# Fitting a minibinder to a TatD family protein

How can one small protein complement a surface that mixes aromatic rings with charges of both signs? Rings offer nonpolar packing, while charged groups need polar partners to replace any water they lose. This site, on a TatD DNase family protein from Bacteroidota, poses both demands to a 63-residue minibinder.

Target: MLIDTHSHIYLPEFDDDRLDVIARAKATDIRHIILPNVDKETLEPMWNLEVMDQAYFHAAIGLHPTSVNANYRAELKWVKSELDRRYYCAIGEVGIDLYWDKTFRDEQIMAFEQQLQWAIDYQLPVIIHQRNAFEEAISSVEKYHHTGLSGIFHSFGGSEEEANRILALDNFFLGINGVVTFKNSHLADTLTQVPLNRLVLETDAPYLTPVPYRGKRNESSYLTFIAKTISEIYHTTTEEVEEITSRNALSLFSL

Starting binder: SIKRLLMFAKGIELMDEEELIEFFKEQLGVEFPSGSVDFEDFEGQDFDDEELELLKKFLEDFK

All structures and binding effects here are computed, not measured, and may be mistaken. Each mutant is made from the running best and compared with it. Residues belong to the binder unless assigned to the target.

## 1. L14V/M15L

Does L14V/M15L, with E26Y, favour or disfavour binding?

Prediction: It strongly disfavours binding, so the starting design stays.

In the starting loop, Leu14 hydrogen-bonds through its backbone to target Asn184, and Met15 rests on target Phe182. Glu26, in helix 2, only grazes target Gly215. The mutant has no reliable placement on the target. Branched side chains may suit this loop poorly, but no single change can be blamed.

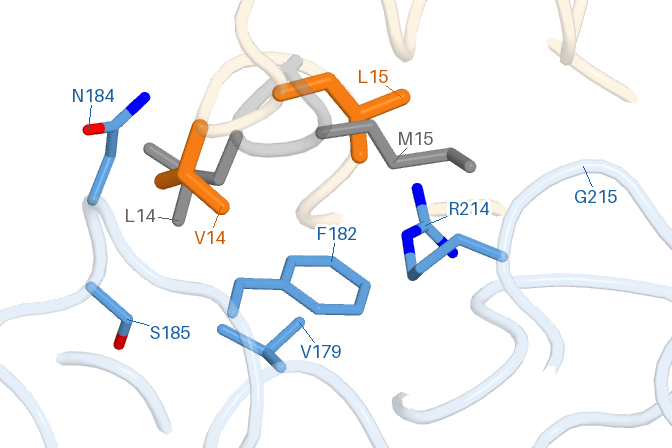
L14V and M15L near target Phe182 and Asn184, with old side chains gray, new ones orange and target residues blue. Each close-up shows one of several predicted models, with close polar atoms joined by dashes; the text follows the consensus of the predictions, so the two can differ.

## 2. L5Y/L6V/L14Y

Could L5Y/L6V/L14Y give the binder a tighter hold?

Prediction: No, a looser hold, and the changes are dropped.

Both tyrosines reach further: Tyr5 adds target Glu13 to its contact with target Tyr207, and Tyr14 spreads over target Val179, Phe182, Asn184 and Ser185. However, Val6 in helix 1 lacks Leu6's backbone hydrogen bonds to target Trp100 and Arg131. Lys10 loses its backbone bond to target Ser155, and Met15 leaves target Phe182. Extra packing apparently fails to offset these losses.

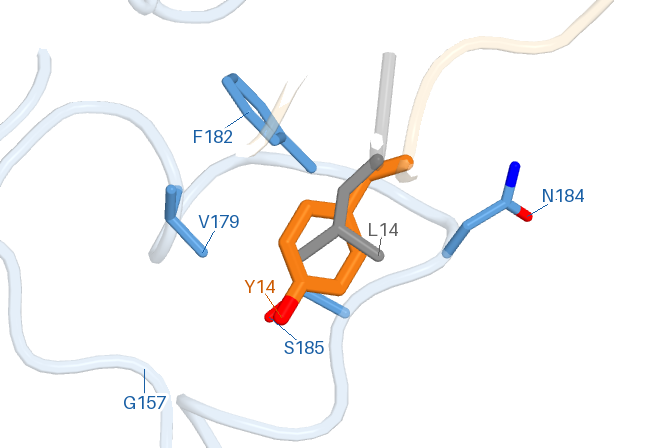
L14Y beside target Val179, Phe182, Asn184 and Ser185.

## 3. S1N/F8E/L14Y

Does S1N/F8E/L14Y compromise binding?

Prediction: Yes, severely, and the mutant is set aside.

No dependable complex emerges. Ser1 is peripheral, but Phe8 in helix 1 lies against target Val38 and His64. Glutamate would replace that ring with a negative charge near target Glu93, a plausible cause, although the other changes may contribute.

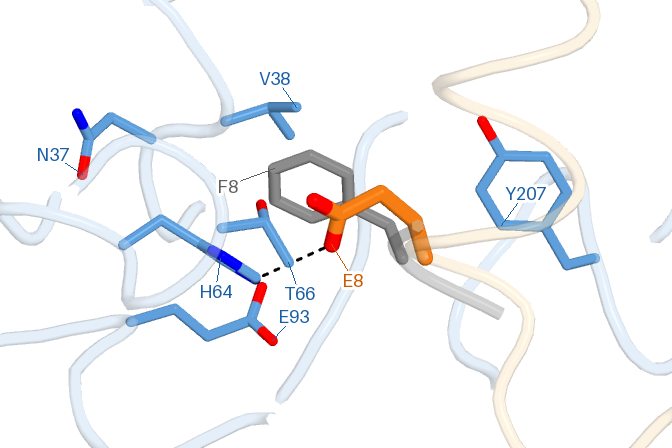
F8E among target Val38, His64, Glu93 and Tyr207.

## 4. M7V/E22A

Does M7V/E22A strengthen binding?

Prediction: Yes, it strengthens binding, and this mutant becomes the running best.

In helix 1, Val7 keeps Met7's contact with target Thr66 but no longer reaches target Trp100. In helix 2, Ala22 only brushes target Gly215, which Glu22 lies against. Phe8 gains packing on target Glu93, while Leu6 loses its backbone bond to target Trp100. Smaller side chains may let the binder settle differently, but the contacts offer no clear explanation.

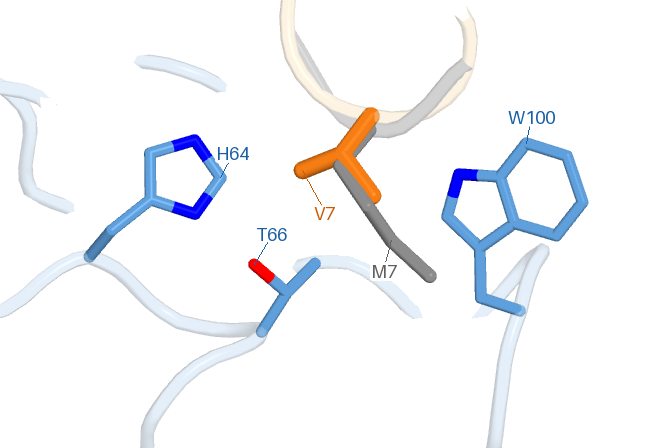
M7V near target His64, Thr66 and Trp100.

## 5. A9I/G11I

Where does A9I/G11I land relative to the running best?

Prediction: Far below it, so neither change is kept.

Ala9 nestles against target Tyr207 and Leu208, and Gly11 skims target Val179, Phe182 and Leu208. With isoleucine at both loop positions, the binder finds no convincing position. The added bulk probably crowds the target or restricts the loop's shape.

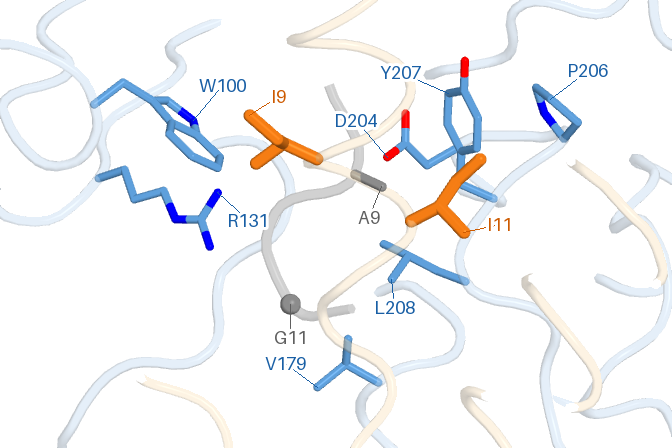
A9I and G11I, laid onto the earlier design's pose, near target Val179, Tyr207 and Leu208.

## 6. L54K/D61P

Is binding favoured or disfavoured by L54K/D61P?

Prediction: It is strongly disfavoured, and the running best stands.

Both changes lie in helix 3. Lys54 still touches target Trp100, but brings a charge where leucine is purely nonpolar. Pro61 gives up Asp61's hydrogen bond and packing with target Tyr99, and may distort the helix end. Elsewhere, gains and losses are mixed, with Arg4 leaving target Val38.

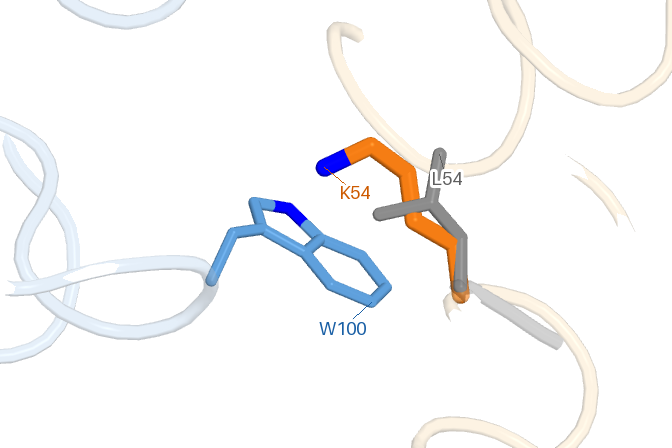
L54K beside target Trp100.

## 7. G11A/E26Q

Could G11A/E26Q tighten the binder's hold?

Prediction: No, the hold is much looser, and the changes are discarded.

The changes look modest, yet the mutant's placement is unreliable. Even a methyl group at position 11 may forbid a backbone turn that glycine allows. Alternatively, neutralizing Glu26, which lies on target Lys216, may remove a useful attraction.

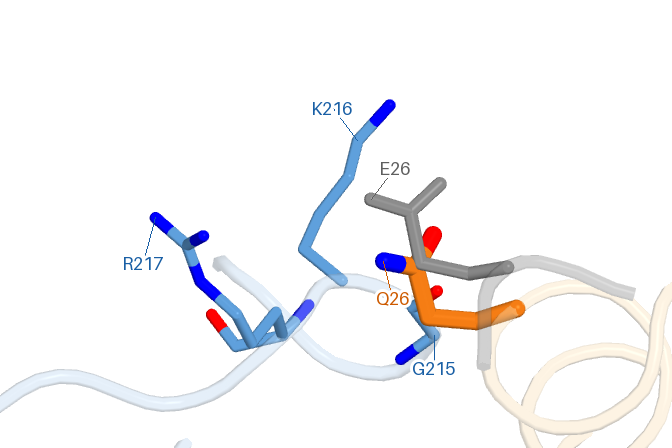
E26Q near target Gly215, Lys216 and Arg217.

## 8. E19D/F23V/D61N

Is binding compromised by E19D/F23V/D61N?

Prediction: No, binding is intact at about the same level, and the running best stays.

In helix 2, Asp19 preserves the salt bridge to target Arg214. Val23 touches only target Gly215, whereas Phe23 also reaches target Tyr207 and Lys216. Asn61 rests on target Tyr99 without the hydrogen bond. New hydrogen bonds, from Gln27 and Lys57 to the backbone of target Pro206 and Trp100 respectively, may compensate.

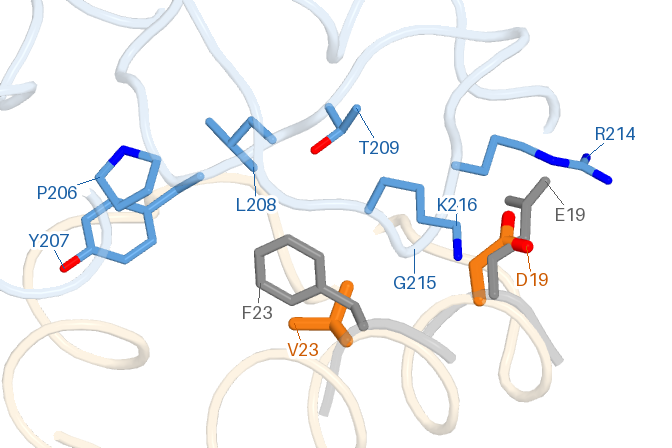
F23V and E19D near target Tyr207, Arg214, Gly215 and Lys216.

## 9. D16E/F23L

Does D16E/F23L make binding stronger?

Prediction: No, binding gets weaker, so the pair is dropped.

Loop residue 16 only grazes target Lys183, Asn184 and Arg214 with either acid. Leu23 loses target Tyr207 and merely skims target Gly215 and Lys216, while Phe8 leaves target Glu93. Since the valine mutant also lacks the ring at 23 and holds level, ring loss alone does not explain this.

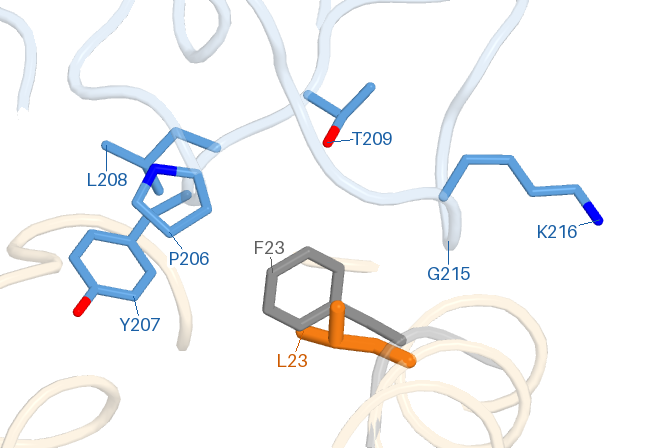
F23L near target Tyr207, Gly215 and Lys216.

## 10. L54I/K57E

Where does L54I/K57E stand against the running best?

Prediction: Far below it, and neither change goes forward.

Leu54 rests on target Trp100, and Lys57 lies across target Tyr99 and Trp100. The mutant yields no trustworthy complex. Lysine's long chain and positive tip generally suit aromatic faces better than a carboxylate does, and isoleucine's different branching may also hurt.

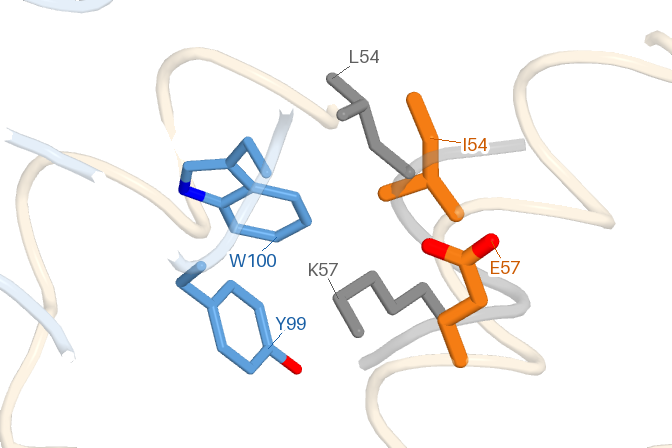
K57E and L54I beside target Tyr99 and Trp100.

## 11. R4K/K10E/Q27N

Does R4K/K10E/Q27N favour or disfavour binding?

Prediction: It strongly disfavours binding, leaving the running best in place.

Lys10 hydrogen-bonds to the backbone of target Gln130. Glu10 instead bonds to target His129, His154 and Ser155, but sits close to the acidic target Glu93 and Asp204, where repulsion probably outweighs those bonds. Lys4 keeps Arg4's salt bridge to target Asp39 but loses packing on target Leu11 and Val38. Asn27 loses Gln27's contact with target Arg217.

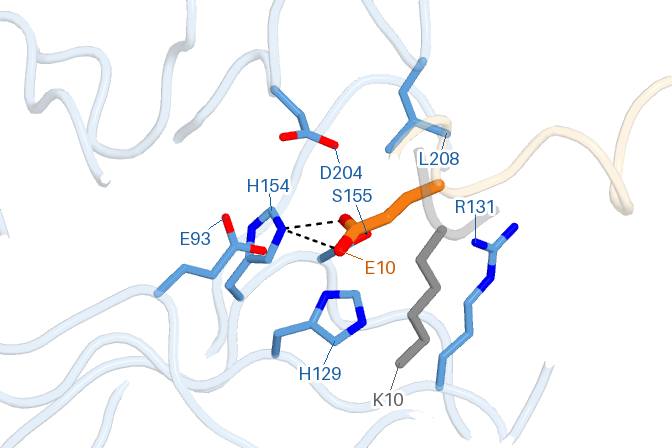
K10E among target Glu93, His129, His154, Ser155 and Asp204.

## 12. E19D/Q27L/S36K

Could E19D/Q27L/S36K give a tighter hold on the target?

Prediction: Yes, a tighter hold, making this mutant the running best.

Leu27, in helix 2, keeps target Arg217 and adds target Glu13, Pro206 and Tyr207. Asp19 retains the salt bridge to target Arg214, and loop position 36 makes no lasting contact before or after. Leucine's broader nonpolar packing is a likely contributor, though it is not tested alone.

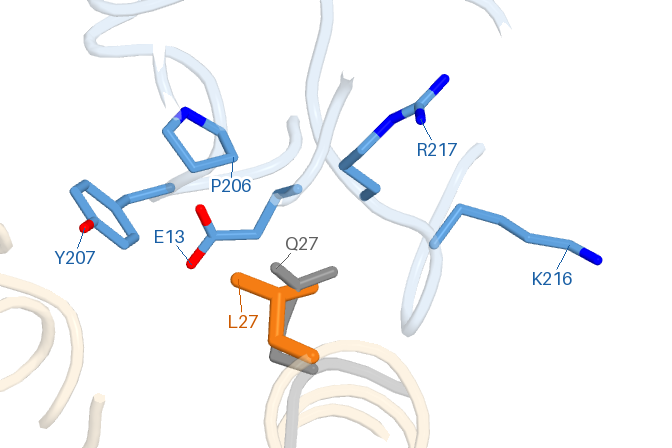
Q27L among target Glu13, Pro206, Tyr207 and Arg217.

## 13. F8H/I12L/F23T

Does F8H/I12L/F23T compromise binding?

Prediction: It doesn't; it strengthens it, and the mutant becomes the running best.

His8 keeps a ring against target Val38 and His64, trading target Glu93 for Tyr207. A smaller, polar ring may suit these partly polar surroundings. Leu12, like Ile12, only skims target Leu208, and Thr23 gives up nearly all of Phe23's packing. Meanwhile, Lys10 gains packing on target Gln130 and Ser155, and Phe58 reaches target Trp100. The credit cannot be assigned to one change.

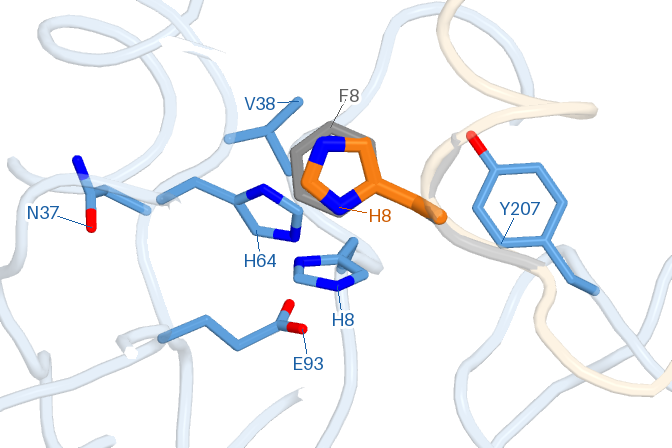
F8H among the target's own His8, Val38, His64, Glu93 and Tyr207.

## 14. D19W/L54N

Does D19W/L54N strengthen binding?

Prediction: No, binding gets much weaker, and both changes are dropped.

Trp19 adds packing on target Val211 but removes the negative charge beside target Arg214. Asn54 still meets target Trp100, with a polar amide that probably suits the ring less well than leucine. Lys10 also loses its packing on target Gln130 and its backbone bond to target Ser155.

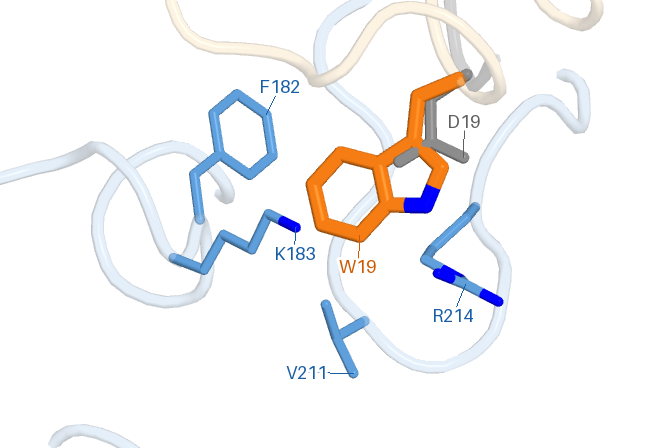
D19W near target Val211 and Arg214.

## 15. D19E/E26N/K57L

Where does D19E/E26N/K57L land relative to the running best?

Prediction: Below it, so the running best stays.

Glu19 forms a salt bridge with target Arg214, which Asp19 by now only rests against. However, Asn26 exchanges Glu26's packing on target Lys216 and Arg217 for a hydrogen bond to the backbone of target Gly215. Leu57 keeps target Trp100 but loses Tyr99. Losing the acid at 26 or the lysine at 57 may outweigh the gains.

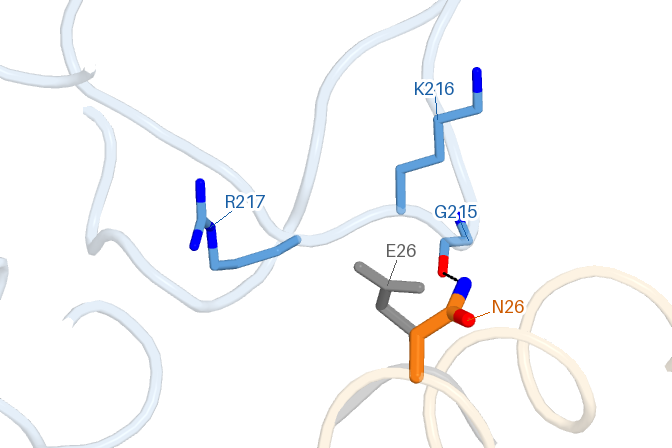
E26N beside target Gly215, Lys216 and Arg217.

## What this target wants

The overall best is mutant 13, carrying M7V/F8H/I12L/E19D/E22A/F23T/Q27L/S36K. It is predicted to bind far better than the starting design, through a confidently modelled interface.

Final binder: SIKRLLVHAKGLELMDEEDLIATFKELLGVEFPSGKVDFEDFEGQDFDDEELELLKKFLEDFK

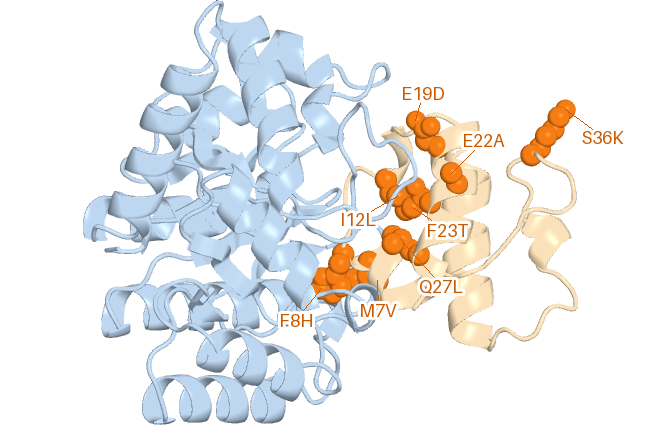
The final complex, with the target pale blue, the binder pale orange and side chains that differ from the start as orange spheres.

Because every mutant combines changes, preferences at single positions are inferences.

In helix 1, the predictions favour Arg4 pairing with target Asp39, Leu6 on target Trp100, a compact Val7 at target Thr66, and a ring such as His8 against target Val38 and His64. In the following loop, they favour small Ala9 and Gly11, a positive Lys10, and Leu14 and Met15 along target Asn184 and Phe182.

In helix 2, they favour acids at 19 and 26, facing target Arg214, Lys216 and Arg217, with a nonpolar Leu27 on target Tyr207. Position 23 needs no ring. In helix 3, they favour Leu54, Lys57, Phe58 and Asp61 covering target Tyr99 and Trp100.

The predictions argue against acids at 8, 10 or 57, added bulk at 9 or 11, proline at 61, and replacing Leu14, Glu26 or Leu54. They also discourage extra packing that costs the binder its backbone hydrogen bonds to the target.